# Minibinder variants against a GspE N-terminal domain-containing protein

The target was a type II secretion system protein GspE N-terminal domain-containing protein from Spirochaetota, and the sequence used may be a single domain of it. Its binding site was a mostly helical, methionine-rich patch bordered by charged and polar side chains.

Target sequence: MPEQRHDKKVGEFLVENGIITTDQLNEALILQKDNKERLIGEILVTLGILSKEDMIMAFEMYLMVTDLPIAHVDEWLDQDEVDMIMERIKERGANNK

Starting minibinder, 80 residues: SPSIYGVIWPFFRIHGNREAFRIILKLLKQVEQNPGDPGKRRRLKERIIGIIESAYRASPNKSAEARRTKDQLIALTRAA

In silico complex, binder last:
Amino acid sequence: MPEQRHDKKVGEFLVENGIITTDQLNEALILQKDNKERLIGEILVTLGILSKEDMIMAFEMYLMVTDLPIAHVDEWLDQDEVDMIMERIKERGANNK
Amino acid sequence: SPSIYGVIWPFFRIHGNREAFRIILKLLKQVEQNPGDPGKRRRLKERIIGIIESAYRASPNKSAEARRTKDQLIALTRAA
């Protein structure tokens, strides 16, 4: 049984919350299949669908809400960006007793 | 009907207050994690609403859309 629900969950989360449309998500997925070295988040920013700052903020919301391991998100942002977001989430928790 | 996250997103994109955005998300997660503690849920929701109101007051955008988004977010927070 394929367990690719995590990839669907990021895209589904963004669509469900009005951050992107289904058509925009599908366009990015098609472009990624044609150019596999590109990340889905990078494609969304390149297409002008989201600014870089908005993509980071949307992904931060996804990670905080879904509580998913970072290993399931590497198709969306590069590892440096994921690490930055996770560091900010952890610093917030450490400072917020 | 929109989810609370679908109203949080436009509210904080309009107002640009990323720190309030993160704090509200963390507090909403704590509400979700305490389904059997109505006192704690109420106190957390009151904190969230206070932050929403403070962010709105500090923001220069007082359009009807900005006010409507604020009111929607408060209502969804109370219903959460």

At the start, the binder's first two helices covered target Met57, Met61 and Met64. Around these lay the target's acidic Glu53, Asp54 and Glu60 and its basic Arg88 and Arg92.

None of these binders was made or assayed; all structures and binding effects are predictions. Each round was built on and compared with the working design, the best variant up to that point.

## Round 1: Phe12→Tyr

Phe12→Tyr, in binder helix 1, was expected to enhance affinity greatly. The phenylalanine had only grazed target Met57, whereas tyrosine packed against both Met57 and Asp54 and hydrogen-bonded to the latter. Its hydroxyl probably anchored the ring where the greasy patch met the acidic rim. Elsewhere, binder Arg22 reached target Met57, and binder Arg18 lost a hydrogen bond to the target's Glu53 backbone. Tyr12 entered the working design.

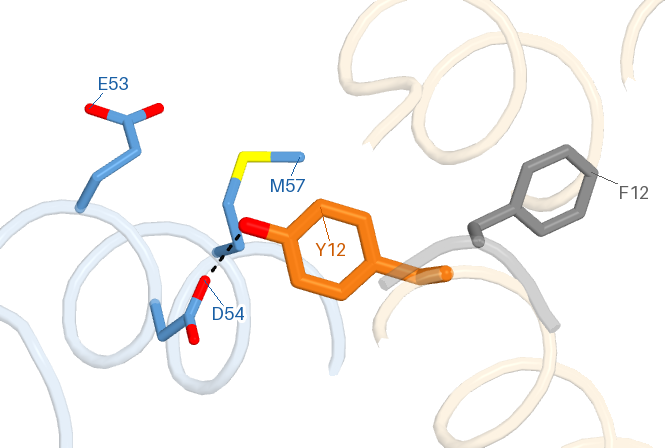
Phe12→Tyr beside target Glu53, Asp54 and Met57, with the old side chain gray, the new one orange and target residues blue. Each close-up shows one of several predicted models, with close polar atoms joined by dashes; some don't hold up in repeat predictions, and the text doesn't count them.

## Round 2: Tyr12→Lys and Arg18→Val

Tyr12→Lys with Arg18→Val scored far below the working design and was dropped. Lys12 still lay against target Met57, but traded the ring's packing and hydrogen bond with target Asp54 for a salt bridge. In helix 2, Val18 also reached Met57 but lacked arginine's salt bridge to target Glu53. A flexible lysine may be a poor substitute for the ring, although the two effects were not separated.

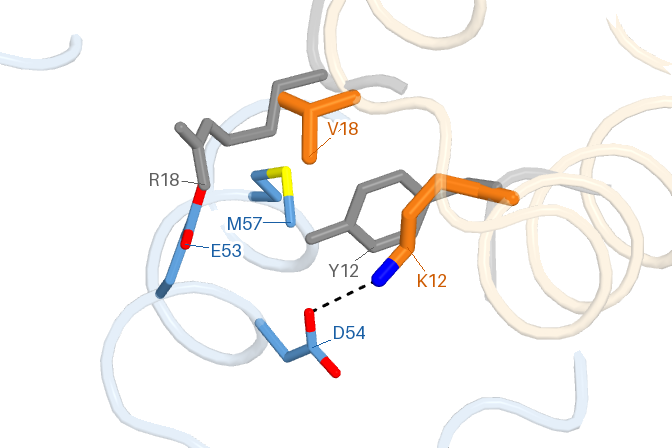
Tyr12→Lys and Arg18→Val with target Glu53, Asp54 and Met57.

## Round 3: Glu19→Asp and Leu25→Tyr

Two helix 2 replacements, Glu19→Asp and Leu25→Tyr, were together predicted to be severely damaging. Leu25 had rested on target Met61 and Met64, and Glu19 had brushed target Arg92. Neither new residue held a lasting contact, and the binder shifted, pulling its Tyr5 off target Met61. The bulkier tyrosine may not have fitted against the methionines, but the shorter acid could share the blame. Neither was kept.

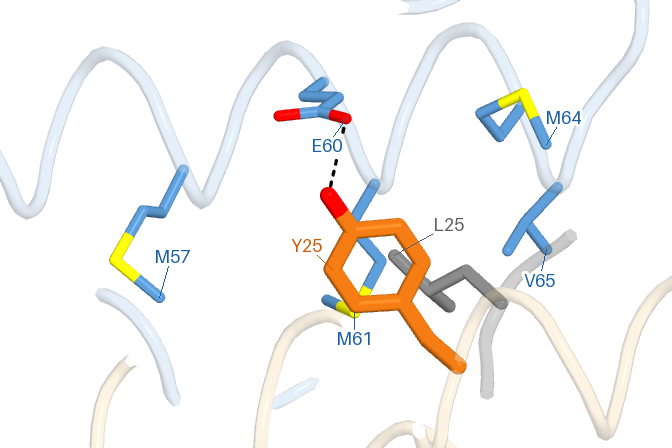
Leu25→Tyr near target Met57, Met61 and Met64.

## Round 4: Trp9→Ile and Arg22→Lys

Pairing Trp9→Ile with Arg22→Lys was expected to reduce affinity sharply, so the working design stood. In helix 1, isoleucine retained tryptophan's target partners Ile19, Asp54, Met57 and Ala58 and added Met61. In helix 2, Lys22 gave up a salt bridge to target Glu60 and met target Met64 and the Arg88 backbone. Binder Tyr12 also lost its hold on target Asp54. The broad indole may have helped position its neighbors, though it was never replaced alone.

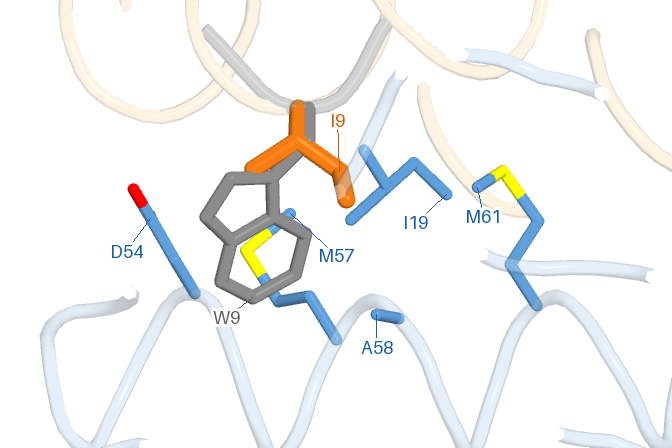
Trp9→Ile among target Ile19, Asp54, Met57, Ala58 and Met61, with the old binder overlaid on the new pose.

## Round 5: Lys29→Phe

With Lys29→Phe in helix 2, the binder scored far below the working design. Lysine had formed a salt bridge with target Asp67 and a hydrogen bond to the target's Val65 backbone. Phenylalanine could make neither and leaned on target Met64 instead. This edge of the patch apparently suited a polar tip better than an aromatic ring, and Lys29 stayed.

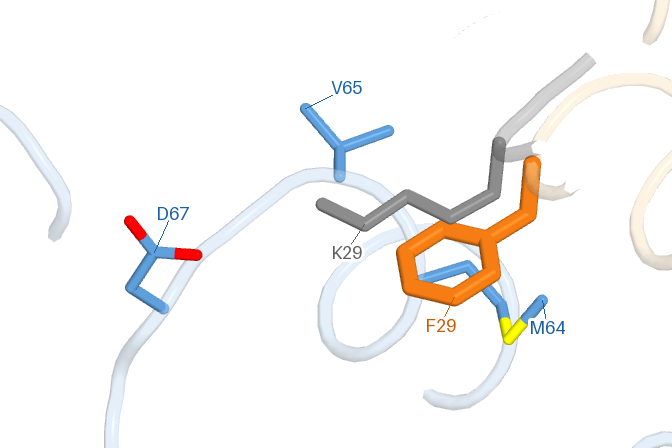
Lys29→Phe with target Met64, Val65 and Asp67.

## Round 6: Tyr12→Leu and Arg22→Trp

The combination of Tyr12→Leu and Arg22→Trp was predicted to be damaging and was set aside. Leu12 touched target Met57 but no longer engaged Asp54. Trp22 spread across target Met57, Met61 and Met64 at the cost of the salt bridge to Glu60. The added hydrophobic contact seemingly failed to repay the lost polar bonds.

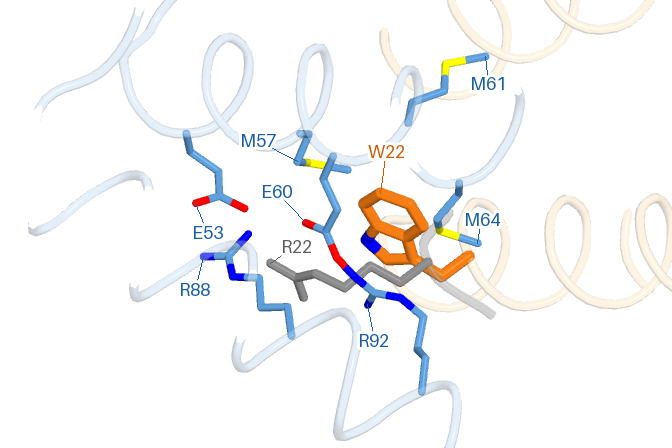
Arg22→Trp near target Met57, Glu60, Met61, Met64 and Arg92.

## Round 7: Lys26→Gly

Lys26→Gly, in helix 2, scored level with the working design and was not adopted. Lysine had lain along target Arg92 and Asn96, hydrogen-bonding to the Arg92 backbone, while glycine only skimmed target Met64 and Arg92. The lysine's contacts therefore seemed to bring little net benefit.

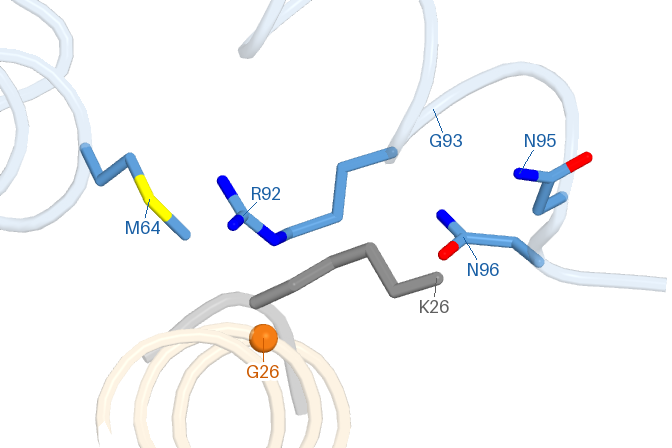
Lys26→Gly beside target Met64, Arg92 and Asn96.

## Round 8: Arg18→Thr

Arg18→Thr was predicted to be tolerated, without gain. Threonine stayed against target Met57 but lost the packing and salt bridge with Glu53, and binder Arg22 stopped packing against target Glu60. Surface salt bridges often contribute little because water competes for both charges, which may have applied here. The working design was unchanged.

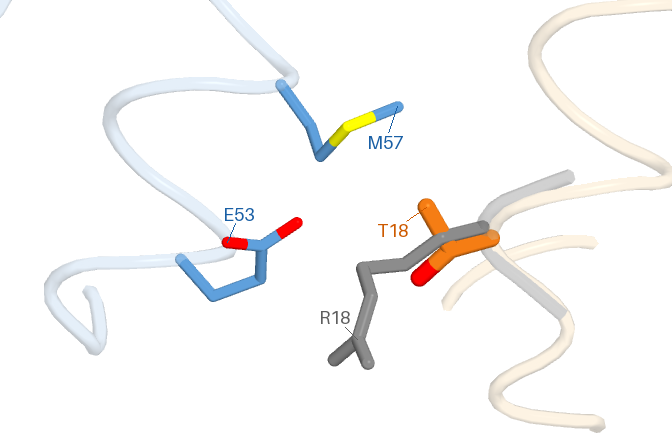
Arg18→Thr with target Glu53 and Met57.

## Round 9: Ile23→Asp and Lys26→Ala

Together, Ile23→Asp and Lys26→Ala in helix 2 were expected to enhance affinity. Isoleucine had hardly reached target Arg92, but aspartate formed a salt bridge with it, and Ala26 packed against the same arginine. Binder Leu27 and Gln30 gained contacts with target Asn96. Adding an acid and removing a positive charge plausibly suited this basic part of the target, though neither replacement can take sole credit. Both were carried forward.

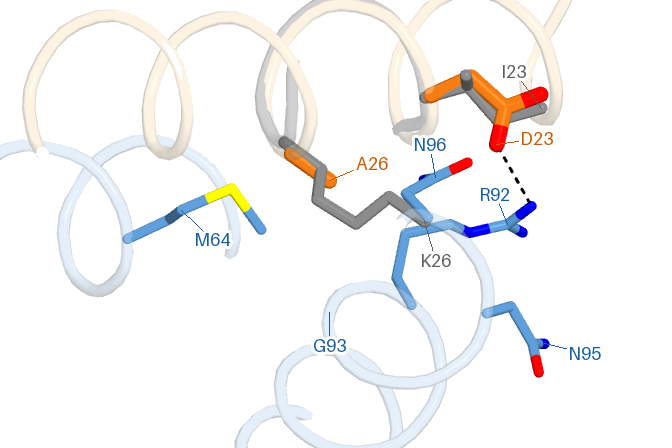
Ile23→Asp and Lys26→Ala near target Met64, Arg92 and Asn96.

## Round 10: Arg18→Thr

Applied alongside Asp23 and Ala26, Arg18→Thr scored above the working design and was kept. As before, threonine retained target Met57 and let go of Glu53. The contacts did not explain the different result, which suggested that a replacement's value can depend on the surrounding sequence.

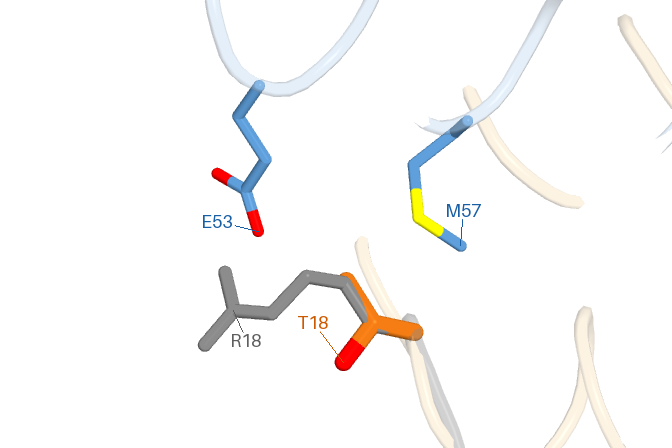
Arg18→Thr beside target Glu53 and Met57.

## Round 11: Ala26→Val

Ala26→Val left predicted affinity about the same, and alanine remained. Valine packed against target Met64, Arg92 and Gly93, where alanine by now made only glancing contact. Binder Lys29 meanwhile lost its packing against Met64, so one contact may simply have displaced another.

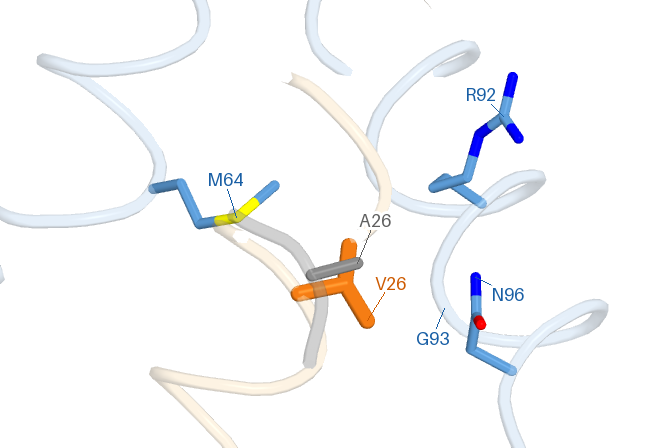
Ala26→Val among target Met64, Arg92, Gly93 and Asn96.

## Round 12: Arg22→Glu and Asp71→Glu

A variant carrying Arg22→Glu and Asp71→Glu scored on a par with the working design and was not retained. Binder Arg22 had sat close to the like charges of target Arg88 and Arg92. Glutamate formed salt bridges with both but now faced the target's acidic Glu60, perhaps exchanging one repulsion for another. Position 71, in binder helix 4, had no stable target contact in either form.

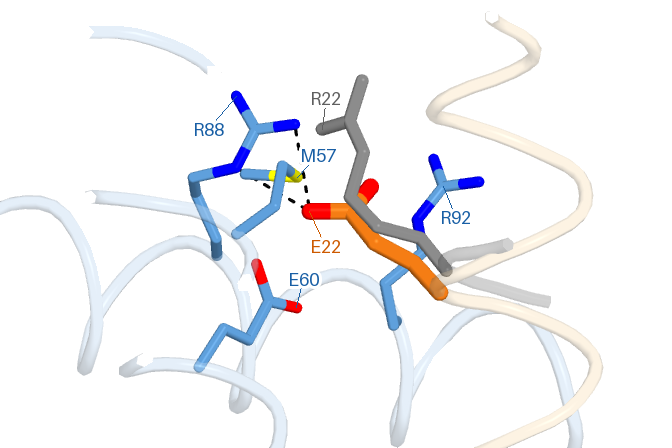
Arg22→Glu with target Met57, Glu60, Arg88 and Arg92.

## Round 13: Arg13→Lys and Arg22→Gly

Arg13→Lys plus Arg22→Gly was predicted to be neutral, and neither was adopted. In helix 1, Lys13 preserved the salt bridge to target Asp54. Gly22 shed nearly all of arginine's contacts, but also its positive charge near target Arg88 and Arg92. Lost packing and relieved repulsion may have roughly cancelled.

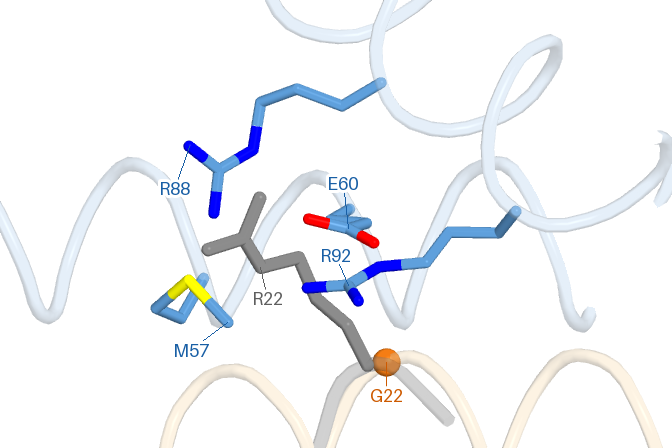
Arg22→Gly near target Met57, Glu60, Arg88 and Arg92.

## Round 14: Arg22→Pro

Arg22→Pro was expected to reduce affinity and was discarded. Proline touched only target Arg92, and the losses spread: binder Ser3, Trp9 and Thr18 parted from target Asn17, Met61 and Met57, respectively. Since a glycine-bearing variant had been tolerated, distortion of helix 2 by proline was a likelier cause than the missing arginine.

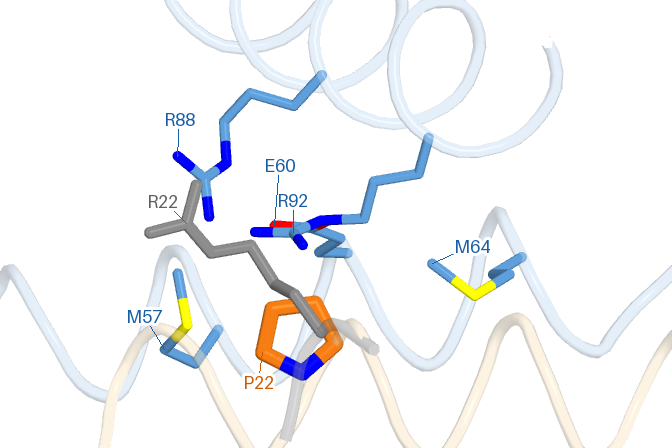
Arg22→Pro beside target Met57, Glu60, Arg88 and Arg92.

## Round 15: Glu19→Gln

The Glu19→Gln variant scored below the working design, in which glutamate formed a salt bridge with target Arg92. Glutamine made only faint contact there, and binder Leu27 slipped off target Asn96. The two side chains are similar in size, which pointed to charge as the useful feature. Glu19 was retained.

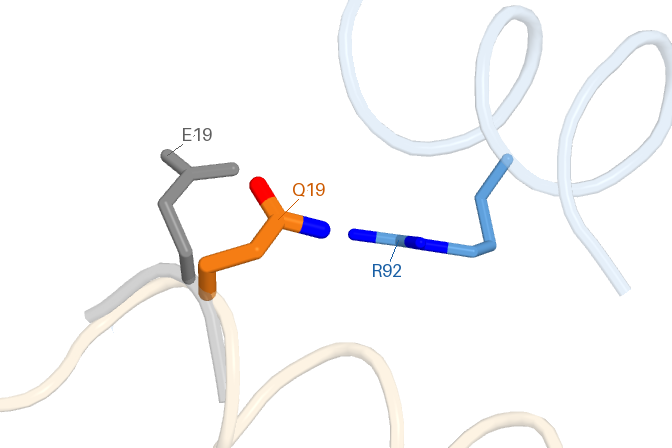
Glu19→Gln with target Arg92.

## Round 16: Ser3→Asn

No real change in affinity was expected from Ser3→Asn, in the binder's N-terminal loop. Both small polar side chains hydrogen-bonded to target Asn17 and appeared interchangeable. The working design kept serine.

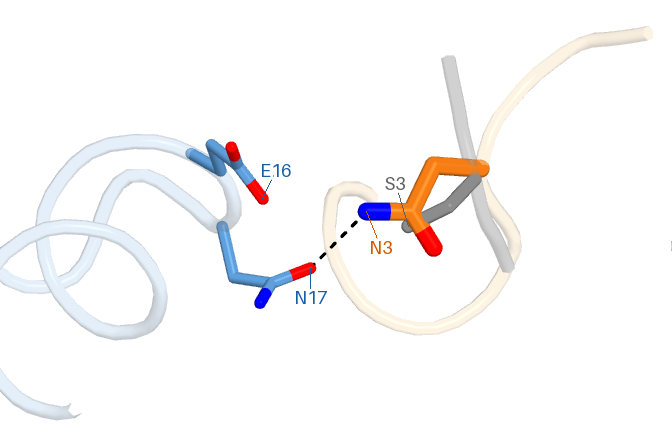
Ser3→Asn near target Glu16 and Asn17.

## Round 17: Tyr12→His and Arg13→Tyr

Tyr12→His with Arg13→Tyr was predicted to be highly damaging and was rejected. Histidine kept the hydrogen bond to target Asp54 and the contact with Met57, but no longer packed against the aspartate. Tyr13 scarcely reached Asp54 and could not replace arginine's salt bridge. A looser grip on that acid was the likely cause, with each replacement's share unknown.

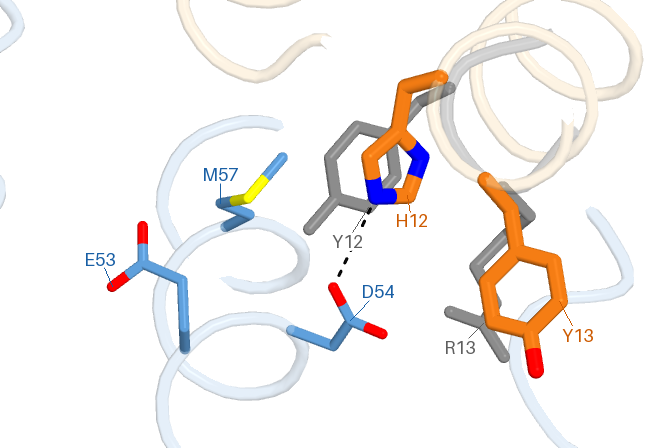
Tyr12→His and Arg13→Tyr beside target Glu53, Asp54 and Met57.

## Round 18: Ala26→Val and Val31→Ile

Ala26→Val combined with Val31→Ile scored about even with the working design, which stayed as it was. Val26 nestled against target Met64, Arg92, Gly93 and Asn96, while binder Lys29 lost its packing and hydrogen bond with Met64, again suggesting an even trade. Position 31 of binder helix 2 made no persistent target contact before or after.

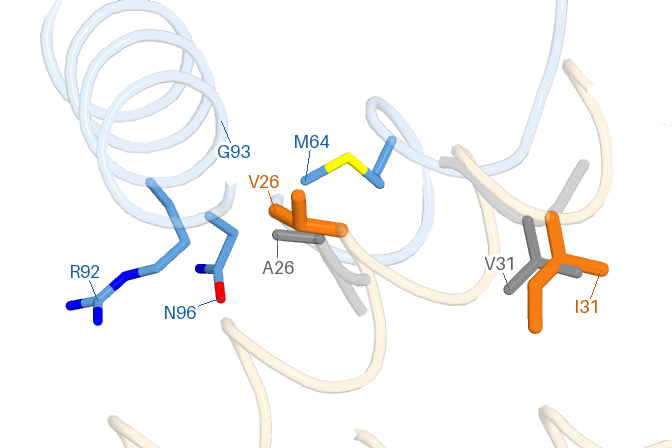
Ala26→Val and Val31→Ile with target Met64, Arg92, Gly93 and Asn96.

## The resulting design

The best design overall carried Phe12→Tyr, Arg18→Thr, Ile23→Asp and Lys26→Ala. It scored far above the start, and its interface was modelled with confidence.

Final sequence: SPSIYGVIWPFYRIHGNTEAFRDILALLKQVEQNPGDPGKRRRLKERIIGIIESAYRASPNKSAEARRTKDQLIALTRAA

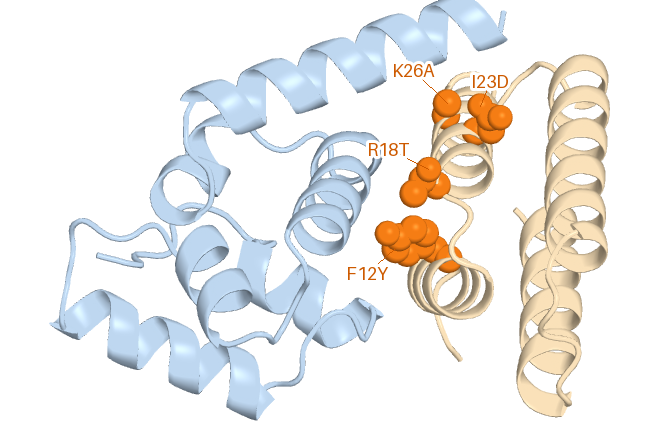
The whole final complex, with the target pale blue, the binder pale orange and side chains that differ from the start as orange spheres.

## What the target wants from a binder

The predictions favored a hydrophobic center, with binder Tyr5, Trp9, Phe21 and Leu25 covering the target's methionines, although Tyr5 and Phe21 were never varied. The clearest single gain came from Tyr12, whose ring met target Met57 while its hydroxyl reached Asp54. Beside it, a positive residue at binder position 13 paired with the same acid.

Near target Arg92, the predictions favored acids at binder positions 19 and 23, accompanied by a small neutral residue such as alanine or valine at 26. Threonine was preferred at 18 in that setting. Binder position 22, caught between opposite target charges, was permissive, and position 3 accepted serine or asparagine.

The single replacements to avoid were proline at binder position 22, phenylalanine at 29 and uncharged glutamine at 19. Paired replacements also argued, less directly, against shrinking Trp9, enlarging Leu25, replacing Tyr12 or removing the charge at 13.